Target, a putative transcriptional regulatory protein from Klebsiella (possibly a single domain of it): MDNRVTWGKDMDDAVLFNGCIINQEIIFNANMNELRPLAGDGECISLNAPTARCLLLLLQNCGKVISRDEFLAAVWETRGVVVSQNTFYQNISLLRKSLVKAGLSEDIIITVRQKGFSVAPNTLVIPLSDEECKNMNRVTLTHYQNNKVVDFISEEKEKA

Starting binder, an 83-residue minibinder: QSEFEKLAIEFARKFLKFLDELRKANKKLSEEDLRALRKGYAALIRKRREKMEKNDSEEFTEEFRKEMNEFFRNFRDKFFKRQ

This is the structural model for those sequences.
């Protein structure tokens, strides 16, 4: 019974990670609030911090319906911020648009009427370790140049 | 989850590892090579979606494993061939 205890399920239900691959199409890096295409034609998208936290909450809780009040508590109230429900719904709308721009072909956010939102049941979420997230920023197919993969390495070094 | 989902996860992790190997080896990829790599990966992803939609995992799971292994062997030979 090694470490194959079905990801996204089991004892604690919430799987704690700071990045993942979604449907083998895009990469979410929560440490950088960033969506990137894995191998397709999408754009690299910088998410607003609360929008990224909404996505992370959903992905760490696959199989669960997360209510508006749970989002407000986890994403905003933990930071001492009170926002309107309109602000929350704008974040969900922006998140959906951002996922499509990054290259996600199917909508993974299901609205559950009068209850909240969940990740679509056929969504494949592959958690990444911090080391894997670091390496993903350096090796995506959308970042190559003539002669070598300079963009992967140069971008990280210049920002450090 | 299903055997197909386990293979899809394995495929993604092997693809990430393969990309890291290309980076570490400082391999120059032509635009044609990158296009072929992307097309091959996307085709295998599409098979994952079709399999989930049909809810038939056994025969397609074994075919997917064979195609995954062939995918990596072909591109490894192309990019790391000594001759």
């Amino acid at each position: 019974m090694d470490n194959r205890v079905t990801w996204g399920k089991d004892m604690d239900d919430a799987v704690l990670f700071n990045g993942c691959i979604i449907n083998q199409e895009i990469i979410f890096n929560a440490n950088m609030n960033e969506l990137r295409p894995l191998a397709g034609d999408g754009e690299c998208i910088s998410l607003n911090a609360p929008t990224a936290r909404c996505l992370l909450l959903l992905l760490q809780n696959c199989g669960k319906v997360i209510s508006r009040d749970e989002f407000l508590a986890a994403v905003w109230e933990t930071r001492g911020v009170v926002v309107s429900q309109n602000t929350f719904y704008q974040n969900i709308s922006l998140l959906r648009k951002s996922l499509v721009k990054a290259g996600l072909s199917e909508d993974i956010i299901i609205t559950v009427r009068q209850k909240g939102f969940s990740v679509a049941p056929n969504t494949l979420v592959i958690p990444l370790s911090d080391e894997e997230c670091k390496n993903m920023n350096r090796v995506t197919l959308t970042h190559y140049q003539n002669n070598k993969v300079v963009d992967f390495i140069s971008e990280e070094k210049e920002k450090a | 989850q299903s055997e197909f989902e386990k293979l899809a996860i394995e495929f993604a992790r092997k693809f990430l590892k393969f990309l890291d190997e290309l980076r570490k080896a400082n391999k120059k990829l032509s635009e044609e090579d990158l296009r072929a790599l992307r097309k091959g990966y996307a085709a295998l992803i599409r098979k994952r979606r079709e399999k989930m939609e049909k809810n038939d995992s056994e025969e397609f799971t074994e075919e997917f494993r064979k195609e995954m292994n062939e995918f990596f062997r072909n591109f490894r030979d192309k990019f790391f061939k000594r001759q």

The site combines a hydrophobic surface on the target (Ile21, Leu38, Ala39, Leu124, Ile126, Met136, Val139 and Leu141) with polar residues such as Gln24, Asp41 and Glu132. The binder covers it with two helices. Helix 1 supplies Ile9, Phe15, Leu16 and Leu19 for packing, along with Arg13, which forms a salt bridge to the target's Glu132. Helix 2 supplies Leu34, Arg38, Tyr41 and Ile45.

All structures, and all gains, losses and ties described here, are computed rather than measured. Each step makes its swaps in the parent, the best design up to that point.

## Step 1: L19M and L37I

The binder bearing L19M and L37I is predicted to stick to the target less well than the parent. In the parent, Leu19 packs against the target's Val139 and Leu141, while Leu37 only grazes Leu141. Both swaps keep a hydrophobic side chain but change its shape. The variant cannot be placed reliably on the target, so the loss cannot be traced to either one.

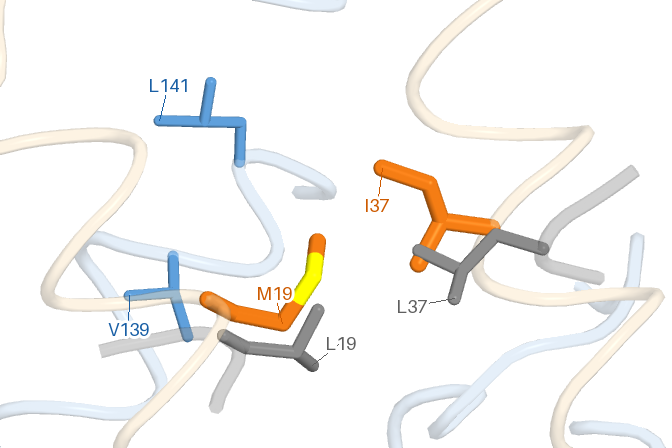
L19M and L37I near the target's Val139 and Leu141, with old side chains in gray, new ones in orange and target residues in blue. Here and below, any dashes link polar atoms that lie close in one sampled model; a bond that most other predictions lack is treated as absent in the text.

## Step 2: L34R and M52A

Applied to this binder, L34R and M52A are predicted to be strongly detrimental to binding. The parent's Leu34 rests on the target's Leu141 and Tyr144, and its Met52 on Asn122. One swap adds a charge and the other removes most of a side chain. Lost packing may contribute, but no dependable model of the complex emerges to show it.

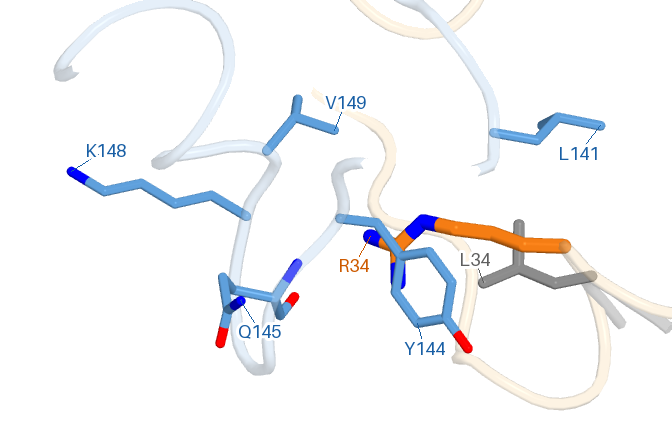
L34R overlaid on the parent's pose, near the target's Leu141, Tyr144 and Gln145.

## Step 3: I9V and R48Y

With I9V and R48Y, the predicted binding outlook is strongly negative. The binder's Ile9 packs against the target's Leu124 and Ile126, whereas Arg48 merely brushes Gln24 and Leu124. Valine is one carbon shorter than isoleucine and may cover that hydrophobic pair less fully. The variant's position is uncertain, however, and neither swap is tested alone.

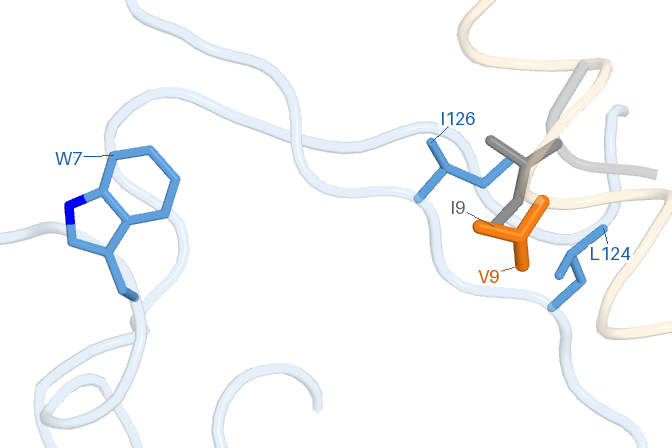
I9V beside the target's Trp7, Leu124 and Ile126.

## Step 4: D20Q and K28M

A binder carrying D20Q and K28M is expected to hold the target far less well than the parent. Both positions are peripheral, with Asp20 lightly touching the target's Asn135 and Val139, and Lys28, in a binder loop, just reaching Asn147. Each swap removes a charge, and the variant has no convincing binding arrangement. Such faint contacts do not explain so large a drop.

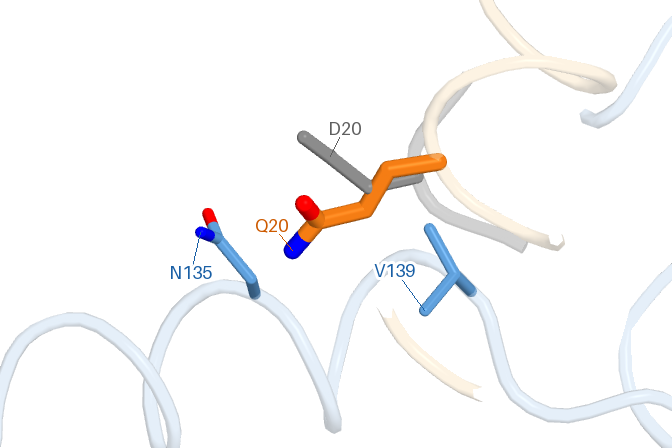
D20Q overlaid on the parent's pose, near the target's Asn135 and Val139.

## Step 5: N26D and Y41D

Together, N26D and Y41D are predicted to be very harmful to binding. The binder's Asn26 has no lasting target contact, but its Tyr41 lies against the target's Gln24, Leu38 and Ala39. No reliable complex is obtained. The likelier cause is Y41D, which puts a short, charged group where a broad ring covered a partly nonpolar surface.

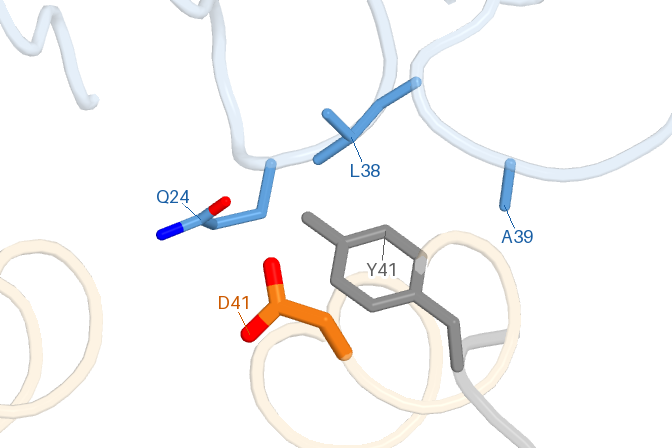
Y41D beside the target's Gln24, Leu38 and Ala39.

## Step 6: I45V and E53R

For I45V with E53R, the computed binding outlook is strongly positive. The binder's Val45 packs against the target's Gln24, as Ile45 did. At binder position 53, glutamate made no persistent contact, whereas arginine forms a salt bridge with the target's Glu106. Reversing the charge near an acidic residue plausibly explains the gain, although the smaller valine may also help. Both swaps are carried forward.

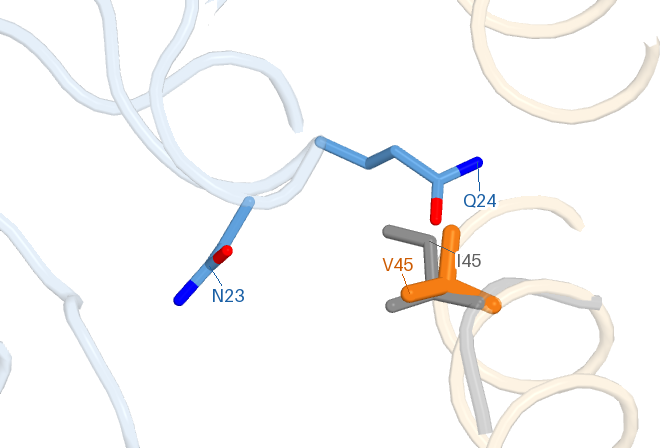
I45V beside the target's Asn23 and Gln24.

## Step 7: F15Y, R23K and L29G

The binder bearing F15Y, R23K and L29G is predicted to stick about as well as the parent. Its Tyr15 keeps the contact with the target's Leu38 but loses Ala39, and Gly29 gives up leucine's packing on Tyr144. The old Arg23 lay against the target's like-charged Arg138. Lys23 still packs there, and adds a hydrogen bond to that residue's backbone and a contact with Phe152.

The binder also shifts. Its Ala12 meets the target's Gln24, its Arg38 leaves Ala39, and its Arg49 trades a salt bridge to Glu25 for packing on Asn23. Gains and losses appear to cancel, and the parent is retained.

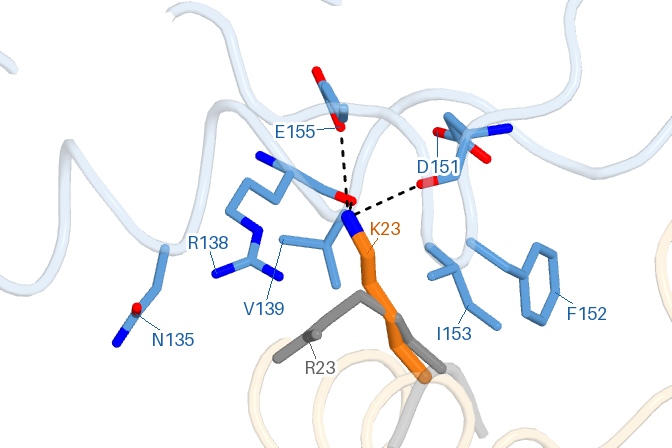
R23K among target residues including Arg138, Val139 and Phe152.

## Step 8: E5Q and F15M

Applied to this binder, E5Q and F15M are predicted to be beneficial for binding. The binder's Glu5 packed against the target's Leu124, while Gln5 has no consistent partner. Phe15 touched the target's Leu38 and Ala39, and Met15 touches only Ala39.

The new contacts arise elsewhere in the binder: Ala12 packs against the target's Gln24, Leu19 reaches Leu38, and Arg48 hydrogen-bonds to Gln24. A slimmer, more flexible side chain at position 15 may let its neighbours settle onto the target, though removing the charge at position 5 could also matter. Both swaps enter the parent.

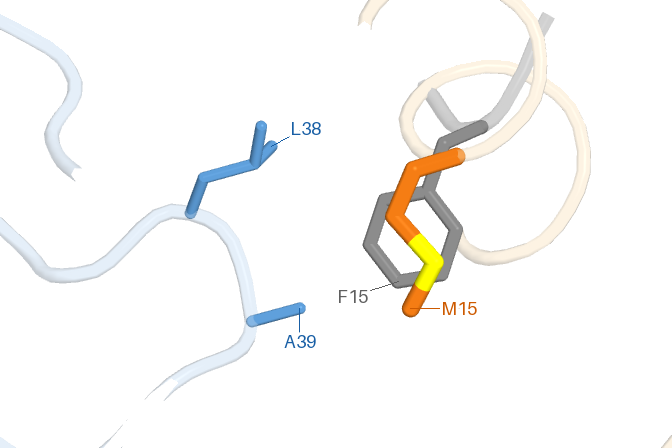
F15M beside the target's Leu38 and Ala39.

## Step 9: Y41P and A42Y

With Y41P and A42Y, the predicted outlook for binding is strongly negative. The parent's Tyr41 hydrogen-bonds to the backbone of the target's Gln24 and packs against Gln24, Leu38 and Ala39, while Ala42 has no regular contact. The variant finds no well-defined position. Proline cannot supply tyrosine's reach or hydroxyl and may distort helix 2, and a tyrosine one position along apparently does not compensate.

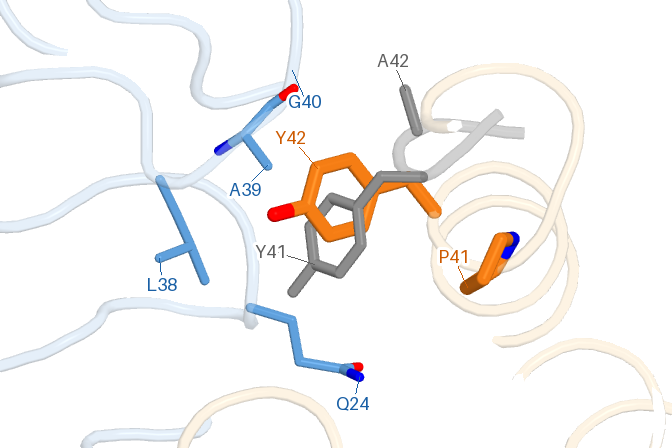
Y41P and A42Y overlaid on the parent's pose, near the target's Gln24, Leu38 and Ala39.

## Step 10: A8V and V45L

A binder carrying A8V and V45L is expected to stick far less well than the parent. The binder's Ala8 and Val45 both pack against the target's Gln24, and the backbone of Ala8 hydrogen-bonds to it. Both swaps add bulk around this one residue. Crowding is a reasonable inference, but the complex is too uncertain to confirm it.

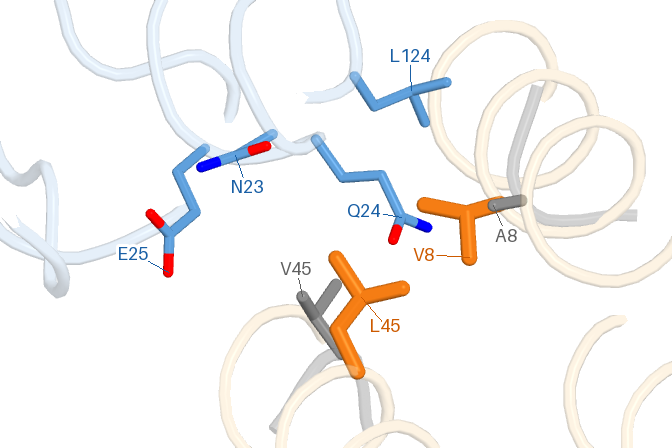
A8V and V45L overlaid on the parent's pose, near the target's Asn23, Gln24 and Glu25.

## Step 11: L19F, R23W and Y41M

In combination, L19F, R23W and Y41M are predicted to be strongly detrimental to binding. The binder's Phe19 keeps leucine's contacts with the target's Leu38 and Val139, while Trp23 keeps Arg138 but loses Val139. Met41 retains only Ala39, giving up Leu38 and both the packing and the hydrogen bond at Gln24.

As the binder moves, its Met15 slides from the target's Ala39 to Leu38, and its Arg13 loses a hydrogen bond to the backbone of Pro127. The losses at position 41 suggest that hydrophobicity alone cannot replace tyrosine, although the two new rings may share responsibility.

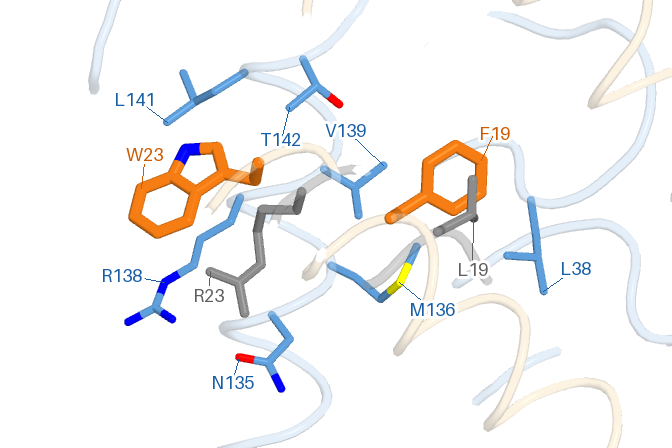
R23W and L19F among target residues including Leu38, Arg138 and Val139.

## Step 12: R23I and R53S

For R23I with R53S, the computed binding outlook is strongly negative. The binder's Ile23 leaves the target's Arg138, keeps Val139 and gains Tyr144 and Phe152. Ser53, short and uncharged, loses the salt bridge to the target's Glu106. The binder is displaced, with its Arg38 gaining the target's Leu141 and its Leu19 losing Leu38. The result is consistent with Arg53 being valuable, though R23I and the displacement may also contribute.

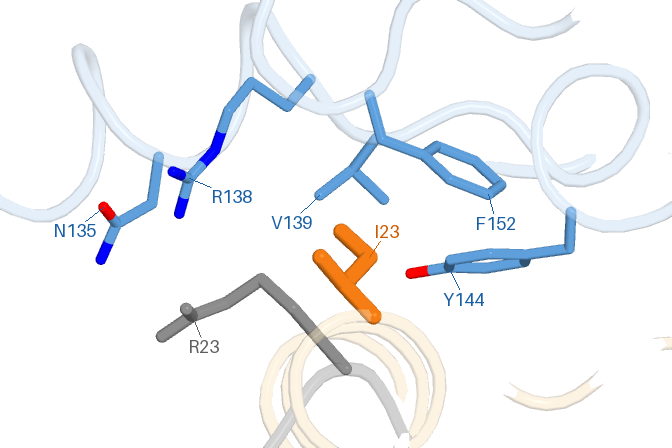
R23I among target residues including Val139, Tyr144 and Phe152.

## Step 13: L34S and Y41V

The binder bearing L34S and Y41V is predicted to stick far less well than the parent. By now the parent's Leu34 only skims the target's His143, while its Tyr41 holds Gln24, Leu38 and Ala39. The variant has no trustworthy placement. Valine is short and lacks a hydroxyl, so the loss of tyrosine is again the more probable cause.

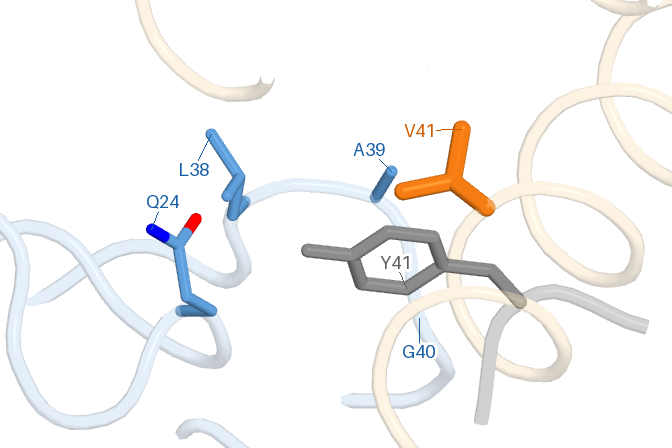
Y41V beside the target's Gln24, Leu38, Ala39 and Gly40.

## Step 14: F11Y and M15F

Applied to this binder, F11Y and M15F are predicted to be very unfavorable for binding. The binder's Phe11 grazed the target's Gln24, and Tyr11 makes no stable contact. The restored Phe15 touches the target's Leu38 as well as Ala39, but the binder shifts, and its Tyr41 exchanges a hydrogen bond to the Gln24 backbone for one to the side chain.

Two contacts gained in step 8 disappear: binder Ala12 with target Gln24, and binder Leu19 with target Leu38. This supports a preference for methionine over phenylalanine at position 15, though F11Y prevents a clean comparison.

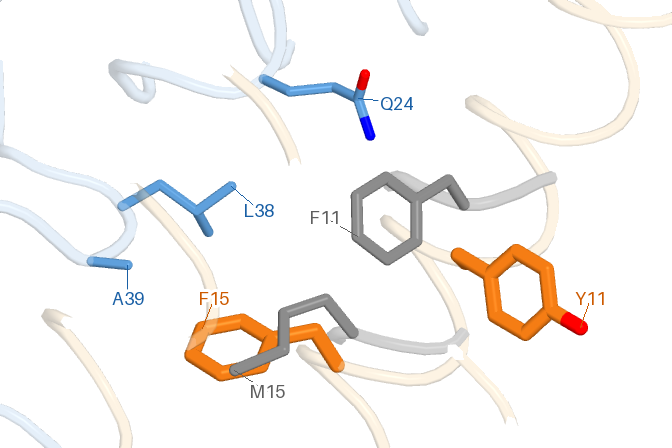
M15F and F11Y near the target's Gln24, Leu38 and Ala39.

## Step 15: L19M, L34R and R48Y

With L19M, L34R and R48Y, the predicted binding outlook is positive. The binder's Met19 packs against the target's Ala39 and Gly40, where leucine touched Leu38 and Val139. Arg34 replaces a marginal contact with the target's His143 by a salt bridge to Asp41. Tyr48 gives up arginine's hydrogen bond and packing at Gln24 and finds no steady partner.

The binder settles differently, with its Met15 gaining the target's Leu38, its Arg23 leaving Arg138 and its Arg38 leaving Gly40. The new salt bridge and the repacking may outweigh the losses, and all three swaps are kept. Each appeared in an unfavorable pair in steps 1 to 3, which suggests that their effects depend on the accompanying swaps and the parent.

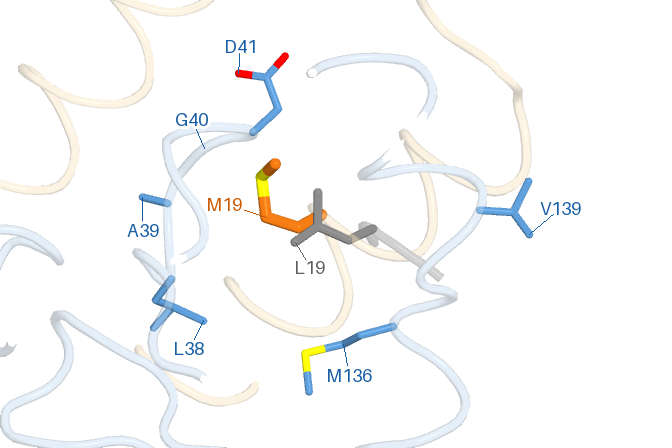
L19M among target residues including Leu38, Ala39, Gly40 and Val139.

## The resulting design

The step 15 binder is the best overall, with a confidently modelled interface and far better predicted binding than the start. It carries E5Q, F15M, L19M, L34R, I45V, R48Y and E53R.

Final sequence: QSEFQKLAIEFARKMLKFMDELRKANKKLSEEDRRALRKGYAALVRKYREKMRKNDSEEFTEEFRKEMNEFFRNFRDKFFKRQ

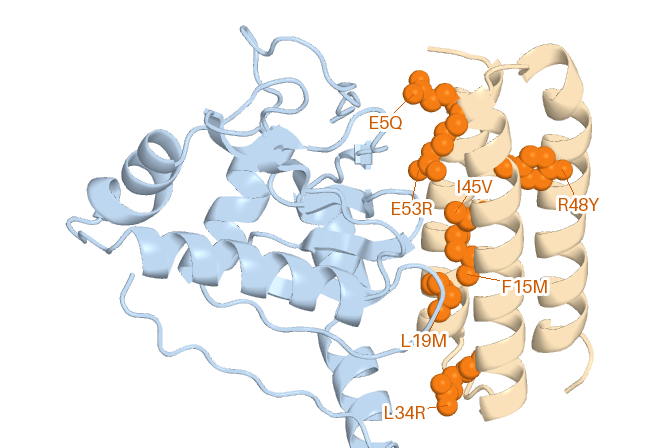
The whole final complex, with the target in pale blue, the binder in pale orange and side chains that differ from the start as orange spheres.

## What the target wants from a binder

The predictions favor a binder that closely surrounds the target's Gln24. Binder Tyr41 packs against it and hydrogen-bonds to its backbone, while also covering Leu38 and Ala39. The small Ala8, Ala12 and Val45 complete the enclosure.

Along helix 1, the predictions favor nonaromatic hydrophobic side chains: Ile9 on the target's Leu124 and Ile126, Leu16 on Ile21, Leu38 and Met136, and flexible Met15 and Met19 across Leu38 to Gly40. In the final model, the binder's Gln5 also packs against and hydrogen-bonds to the target's Trp7.

Around this core, the favored design matches acidic residues with arginines. Binder Arg13, Arg34, Arg49 and Arg53 pair with target Glu132, Asp41, Glu25 and Glu106, respectively. Arg13 and Arg49 also hydrogen-bond to the target backbone, at Pro127 and Asn23.

The clearest change to avoid is replacing the binder's Tyr41, since every variant lacking it is predicted to bind far worse. The predictions also argue against enlarging positions 8 and 45 together, shortening Ile9, removing Arg53 or returning phenylalanine to position 15. Because every step combines swaps, these preferences for individual positions remain inferences.